# Side-chain replacements in a minibinder against a Leptonema illini DNA polymerase beta domain protein

The starting design was a 94-residue minibinder that laid its first two helices against a region of a DNA polymerase beta domain protein from Leptonema illini. Every structure and effect described here was computed rather than measured.

Target sequence: MTNVIFHPPRHPADMAYREGIVKQLQLLLKDRVDQAYIFGSFTTEGFHGDSDLDLILICRTEEPFVERGRSFFDLFDLGIAIDLLVYTPEEWEQIKREKPVGFWKSAVATLRQIL

Starting design: MRRSYIGRLLRIVAKNLEGFAGNPEKILTLLKELVKAVEKSDEPISEEEFRKYYEEMKKVIEEAKKETDDPDSKDILSRAETELEKLLEIYRER

A model of the two together, with the target as the first chain:
Amino acid sequence: MTNVIFHPPRHPADMAYREGIVKQLQLLLKDRVDQAYIFGSFTTEGFHGDSDLDLILICRTEEPFVERGRSFFDLFDLGIAIDLLVYTPEEWEQIKREKPVGFWKSAVATLRQIL
Amino acid sequence: MRRSYIGRLLRIVAKNLEGFAGNPEKILTLLKELVKAVEKSDEPISEEEFRKYYEEMKKVIEEAKKETDDPDSKDILSRAETELEKLLEIYRER
Repeated sequence: MTNVIFHPPRHPADMAYREGIVKQLQLLLKDRVDQAYIFGSFTTEGFHGDSDLDLILICRTEEPFVERGRSFFDLFDLGIAIDLLVYTPEEWEQIKREKPVGFWKSAVATLRQIL
Repeated sequence: MRRSYIGRLLRIVAKNLEGFAGNPEKILTLLKELVKAVEKSDEPISEEEFRKYYEEMKKVIEEAKKETDDPDSKDILSRAETELEKLLEIYRER
């Protein structure tokens, strides 16, 4: 078989896959959070099949920071590794008010609100 | 899960300490929460993950102490160091 060599555009399946994950997140998180954001490689051209989904959720909670992810354990069934961070609105306001450093400097650069 | 639950907590707390480096009270609170969560778990702690995130957290506290002249902030950060030592002791007994 004769091959024709060309430079294809970005893989549409990767874009459709990521948009499918975002839609599933929006459905699962509806009415459970005040806001939700994704960031990191999932939002960039650096995304690969083994990449984590970095997810930030903003909601009012009385739980200690380290325990908050338990309420969102159903998200881990989406078939992608999730790094989940849950903040109260007050904590989120503090983060936004301060100059980002370290981890947050990178996160702000790619932040995308999905709820 | 790609990582153990305790490994995820170590990672998340270490990253958040970087983001709250200007807030000694939040640093102390996060470390107290981490120690409490690790104490409740019987899960083994990976040596590689522990050493990595322990060192990251230690560096954040040390840098935060250098950045403040405030005695109350230094005291809070010294208490945060005590919490980190508790974490090390728990790890060594696992």

Binder R3 and R11 formed salt bridges with target D52 and D83, respectively. Along helix 1, L9, I12, K15 and F20 covered a nonpolar surface comprising target F65, V66, L85, Y87, I95 and F103, while binder N16 hydrogen-bonded to target Y87. From helix 2, L30 and E33 closed around target F65.

Each trial altered the best binder so far, called the template.

## 1. Y to F at position 5

Once Y was replaced by F at position 5, the predicted interaction with the target was about the same, and the template was kept. In helix 1, Y5 had hydrogen-bonded to target R70 and the backbone of target V66. Lacking the hydroxyl, F5 lost both bonds but still rested against target R70, suggesting that the bonds contributed little.

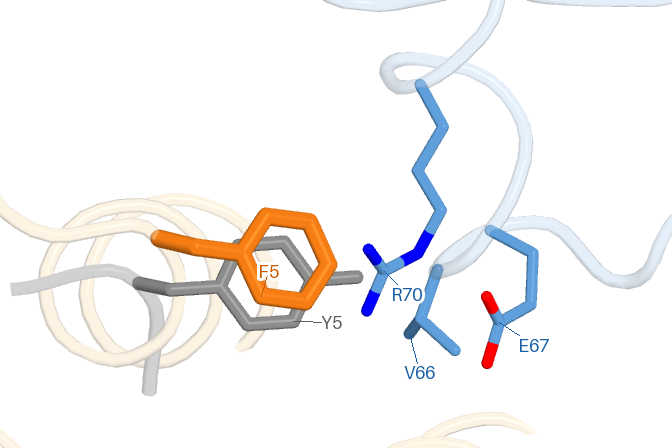
Y to F at position 5, with the old side chain gray, the new one orange and target V66, E67 and R70 blue. Throughout, dashed lines are the polar contacts of just the one model drawn; the description keeps to bonds found in a majority of the models.

## 2. Positions 3, 11, 13 and 33

The variant with R to L at position 3, R to K at 11, V to L at 13 and E to A at 33 showed poorer predicted binding and was dropped. The template's arginines had paired with target D52 and D83, its V13 had grazed target V66, and its E33 had bonded to the backbone of target F65. The variant could not be placed reliably. Disturbing several polar anchors may have been responsible, but no replacement could be singled out.

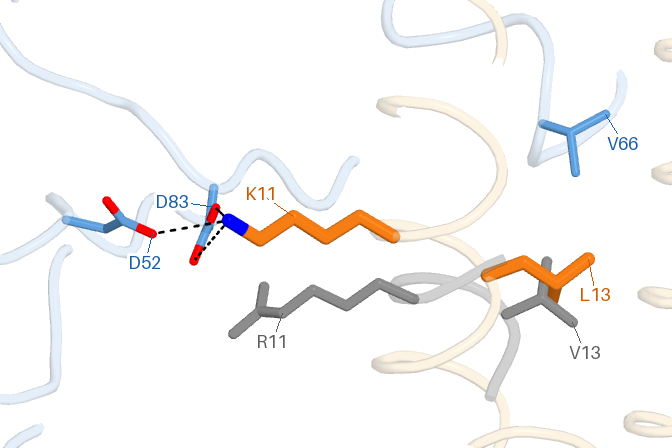
R to K at position 11 and V to L at 13, with target D52, V66 and D83.

## 3. K to W at position 15

With K to W at position 15, computed affinity was roughly maintained, and the template stood. Both side chains reached from helix 1 to target F103. Binder F20 and K26 gained packing against target Q94 and E91, while binder Y5 and R8 lost it against target R70 and F76. The larger aromatic group brought no evident net benefit.

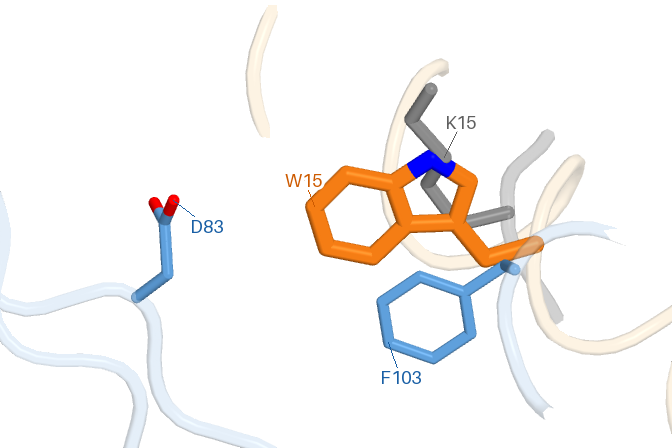
K to W at position 15, with target D83 and F103.

## 4. R to H at position 8

Once R was replaced by H at position 8, the predicted interaction was strengthened, and this variant became the template. In helix 1, R8 had leaned on target F76, whereas H8 lay against the target strand at D83 and L84. The compact ring may have fitted better beside that strand. Binder Y5 lost its hydrogen bond to target R70.

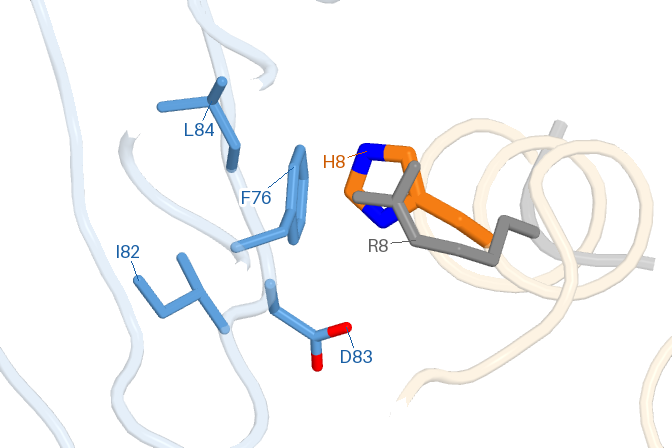
R to H at position 8, with target F76, I82, D83 and L84.

## 5. N to H at position 16

The variant with N to H at position 16 showed poorer predicted binding and was set aside. Both residues sat against target F65 and Y87 and hydrogen-bonded to the tyrosine, although binder R3 lost contact with target A81. The local contacts did not explain the decline. One possibility was that a ring was too bulky between two aromatic side chains.

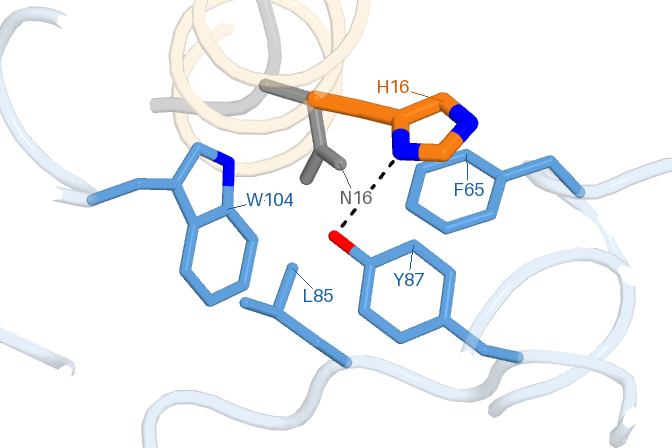
N to H at position 16, with target F65, L85, Y87 and W104.

## 6. Positions 3, 5, 8 and 12

This trial combined R to N at position 3, Y to R at 5, H to R at 8 and I to V at 12. Computed affinity worsened, and the template was kept. Binder N3 lost the salt bridge to target D52, and binder R8 only brushed target G69 and L84. Binder R5 paired with target E67 but brought positive charge near target R70, while binder V12 still touched target F65 and L85. The template's salt bridge from K15 to target D54 also disappeared. Poorer charge matching was a plausible collective cause.

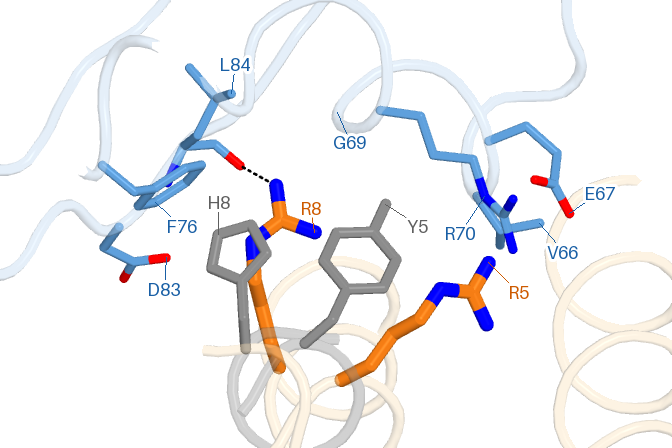
Y to R at position 5 and H to R at 8, with target residues including E67, R70, D83 and L84.

## 7. Positions 5, 12, 16 and 33

Once Y to L at position 5, I to M at 12, N to S at 16 and E to K at 33 were introduced, the predicted interaction was severely undermined, and none was retained. Binder M12 kept its nonpolar contacts and added target V66, and binder S16 still bonded to target Y87. However, binder L5 scarcely reached target R70, K33 lost the hold on target P64, F65 and V66, and K15 lost its salt bridges to target D54 and D83. These losses probably outweighed new contacts made by binder K15 and F20.

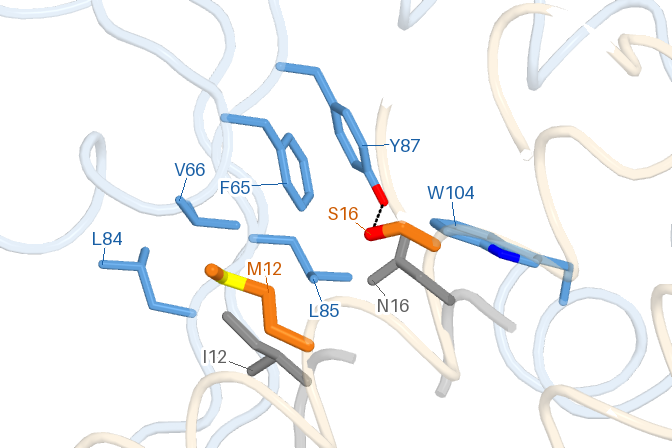
I to M at position 12 and N to S at 16, with target residues including F65, V66, L85 and Y87.

## 8. E to Q at position 18

The variant with E to Q at position 18 showed poorer modelled binding, so the template stood. Near the end of helix 1, Q18 preserved the packing and backbone hydrogen bond with target F103 but no longer lay against target G102. That small difference did not clearly account for the result.

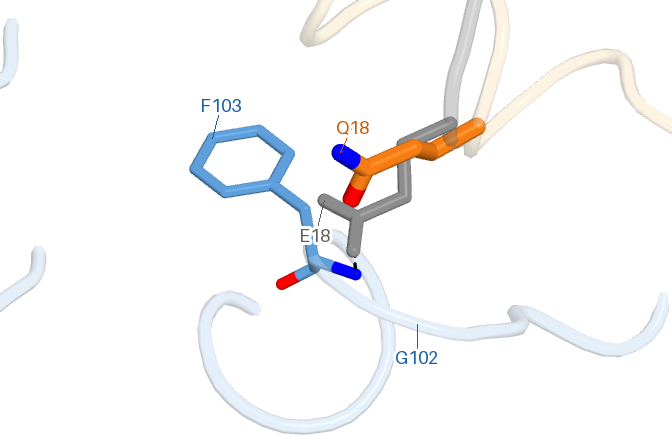
E to Q at position 18, with target G102 and F103.

## 9. K to M at position 26

With K to M at position 26, predicted affinity worsened, and the template was kept. In helix 2, K26 had made marginal contact with target E91, whereas M26 found no consistent partner. Binder R3 also lost contact with target A81. In this template, the replacement may have removed a weak charge attraction without supplying any packing.

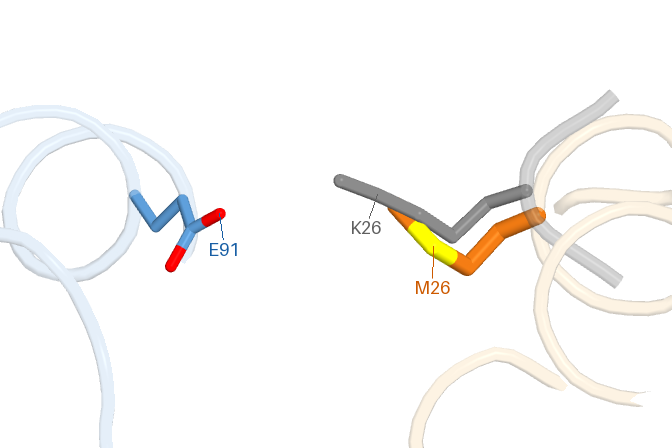
K to M at position 26, with target E91.

## 10. G to M at position 19

Once G was replaced by M at position 19, the predicted interaction was weakened, and the template was unchanged. The helix 1 glycine had only skimmed target V101, F103 and W104, while methionine settled against target I95, F103 and W104. These chemically suitable contacts did not explain the decline, and added packing alone was not enough.

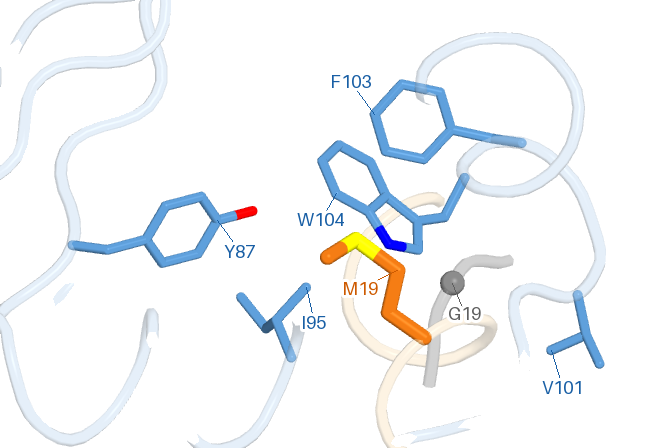
G to M at position 19, with target Y87, I95, V101, F103 and W104.

## 11. L to K at position 34

The variant with L to K at position 34 showed far poorer predicted binding and was discarded. In helix 2, L34 had hardly contacted target V66, yet the variant had no reliable placement on the target. Leucine may have supported the binder's own helix packing, where a partly buried charge would be costly.

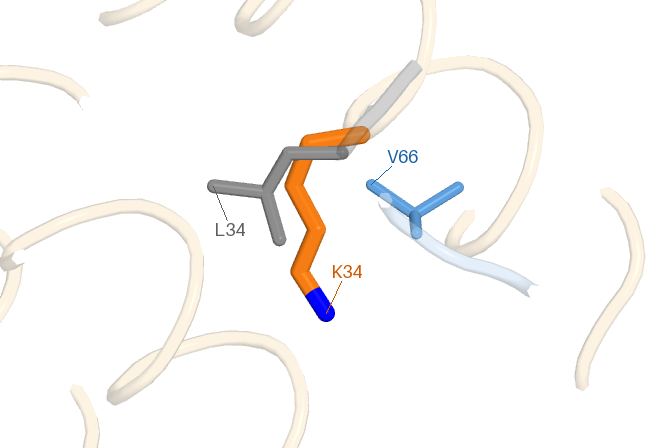
L to K at position 34, with target V66.

## 12. K to R at position 15

With K to R at position 15, computed affinity worsened, so lysine stayed. Arginine retained the salt bridges to target D54 and D83 and the contact with target F103. Elsewhere, binder E18 and R3 lost packing against target F103 and A81, respectively. The charge was conserved, so the cost may have come from these small rearrangements.

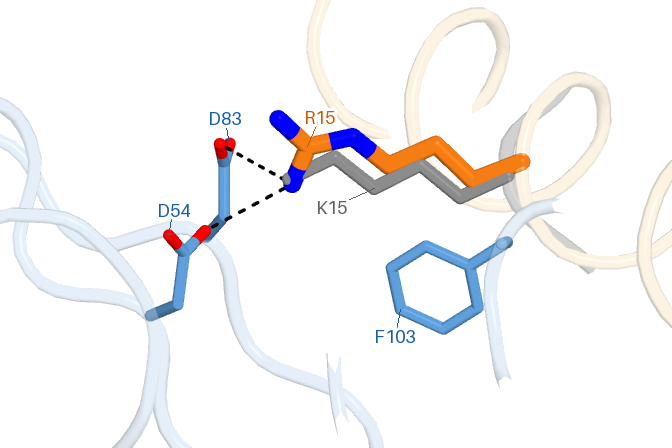
K to R at position 15, with target D54, D83 and F103.

## 13. R to Q at position 11

Once R was replaced by Q at position 11, the predicted interaction was greatly weakened, and the template was kept. From helix 1, R11 had lain along target D83 and formed a salt bridge with it. The shorter, neutral glutamine hardly reached it, and binder H8 lost its packing against target D83 and L84. A new bridge from binder R3 to target D83 did not compensate, suggesting that the placement of the positive side chain mattered.

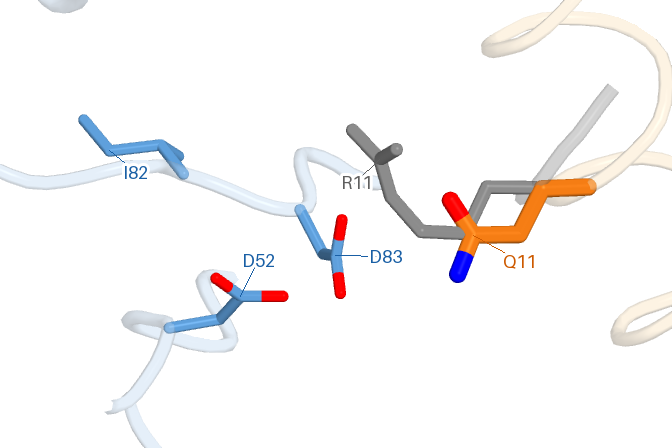
R to Q at position 11, with target D52, I82 and D83.

## 14. N to D at position 16

The variant with N to D at position 16 showed better predicted binding and became the template, carrying H8 with it. Like asparagine, aspartate touched target F65 and Y87 and hydrogen-bonded to the latter. The unchanged contacts left the gain unexplained, although a carboxylate of similar size might accept a stronger bond from the tyrosine hydroxyl.

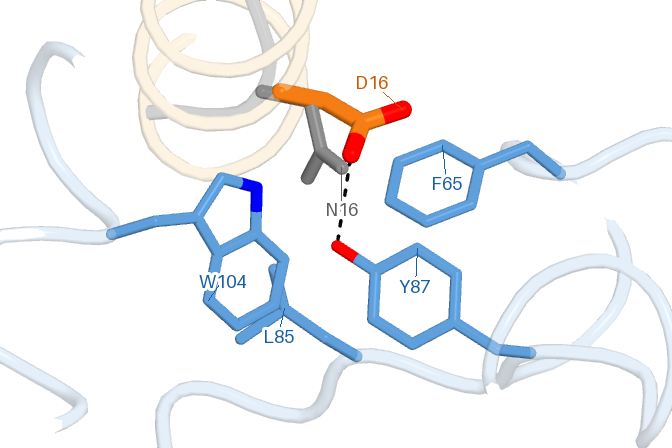
N to D at position 16, with target F65, L85, Y87 and W104.

## 15. Positions 12, 18, 19 and 26

This trial combined I to V at position 12, E to Q at 18, G to M at 19 and K to M at 26. Predicted affinity improved, and all four entered the template. The smaller V12 drew back from target F65 and L85, while binder Q18 kept the backbone bond to target F103. Binder M19 nestled among target Y87, I95, F103 and W104, and binder M26 now reached target F65. Binder F20 gained packing with target F65, Y87 and E91, while binder Y5 and H8 lost some contacts.

Three of these replacements had fared worse singly, and V12 had belonged to an unfavorable set. Trimming position 12 may have let the methionines and F20 settle together, but no trial isolated this, and the template had also acquired D16 in the meantime.

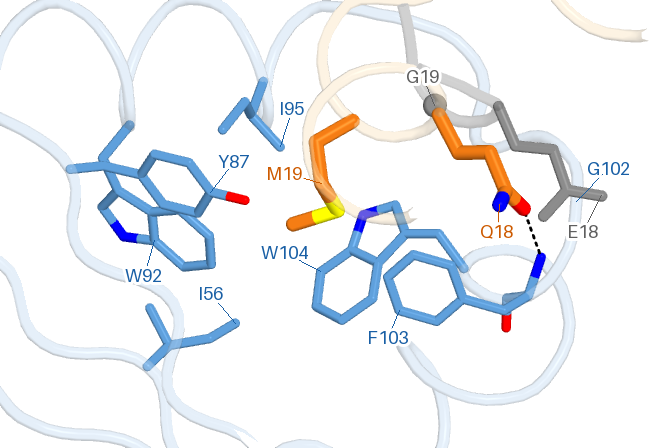
G to M at position 19 and E to Q at 18, with target residues including Y87, I95, F103 and W104.

## 16. D to H at position 16

Once D was replaced by H at position 16, the modelled interaction was severely undermined, and aspartate was retained. Histidine still bonded to target Y87 and added contact with target F65, but the binder shifted. Its Y5 and H8 regained contacts, while its Q18 lost hold of target F103 and its M19 left target Y87. As in trial 5, the ring appeared too large for this site.

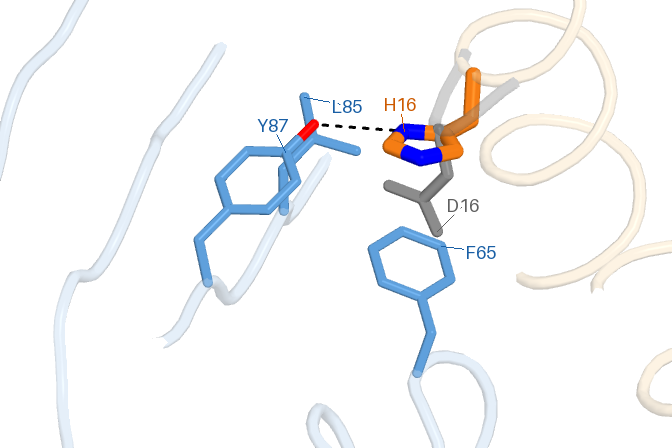
D to H at position 16, with target F65, L85 and Y87.

## 17. Positions 16, 18, 30 and 33

The variant with D to S at position 16, Q to I at 18, L to A at 30 and E to D at 33 showed poorer predicted binding and was dropped. Binder S16 kept the bond to target Y87. Binder I18 touched target V101 and F103, but its nonpolar side chain could not bond to the backbone. In helix 2, A30 scarcely reached target F65, and D33 lost packing with target P64 and F65 and the backbone bond to target V66. Shorter reach probably contributed, although the effects were not separated.

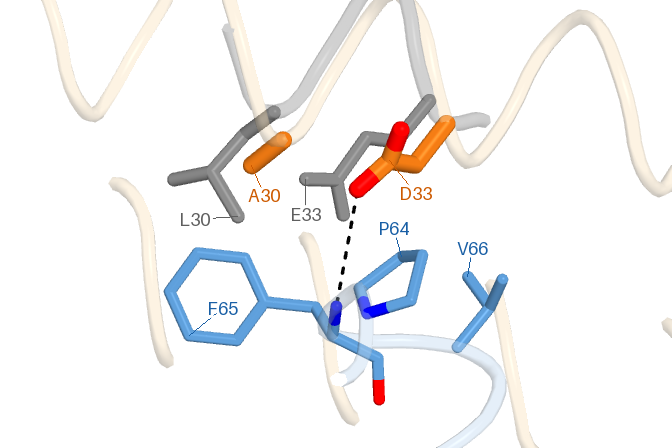
E to D at position 33 and L to A at 30, with target P64, F65 and V66.

## 18. Positions 15, 23, 26 and 33

This trial combined K to Q at position 15, N to I at 23, M to V at 26 and E to D at 33. Computed affinity worsened sharply, and the template stood. Binder Q15 still touched target F103 but lost the salt bridges to target D54 and D83. In the binder's loop, I23 kept packing against target Q94 without the hydrogen bond. Binder V26 still met target F65, while binder D33 retained only packing against target V66. The combined loss of polar contacts was a likely cause.

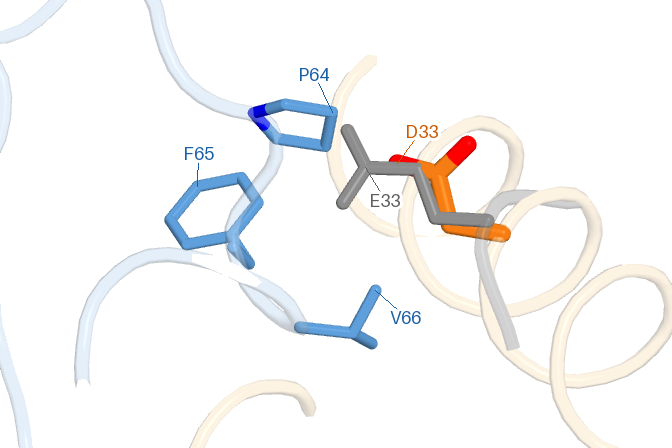
E to D at position 33, with target P64, F65 and V66.

## What the target favors in a binder

The best design came from trial 15, and its predicted binding was far better than that of the starting design. It differed by H8, V12, D16, Q18, M19 and M26.

Final design: MRRSYIGHLLRVVAKDLQMFAGNPEMILTLLKELVKAVEKSDEPISEEEFRKYYEEMKKVIEEAKKETDDPDSKDILSRAETELEKLLEIYRER

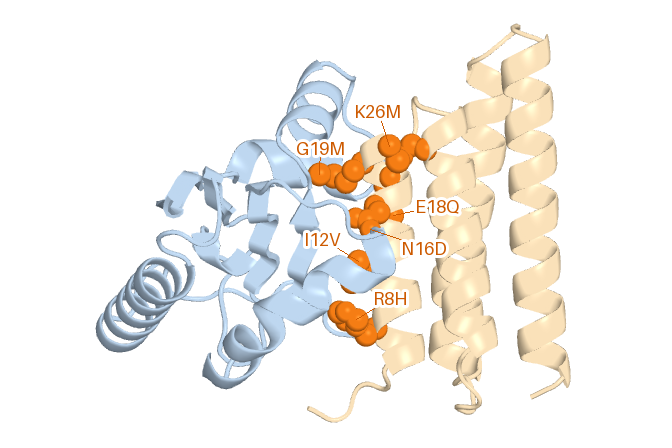
The final complex, with the target pale blue, the binder pale orange and side chains that differ from the start as orange spheres.

The predictions favored positive side chains at binder positions 3, 11 and 15, facing target D52, D54 and D83, with arginine at 11 and lysine rather than arginine at 15. They favored nonpolar L9, M19, F20, M26 and L30 over target F65, V66, Y87, I95, F103 and W104, although the methionines were favored only in a set with V12 and Q18. Around that patch, the preferred hydrogen-bonding residues were a compact D16 for target Y87, Q18 for the target F103 backbone, N23 for target Q94, and a long E33 for the backbone of target F65 and V66. Binder H8 helped when introduced but was not among the final contacts.

The predictions disfavored histidine at binder position 16, glutamine at 11, lysine at 34, and every combination that shortened E33 or reversed its charge. Overall, they favored fuller coverage of the target's aromatic patch when neighboring side chains changed together and the salt bridges remained intact.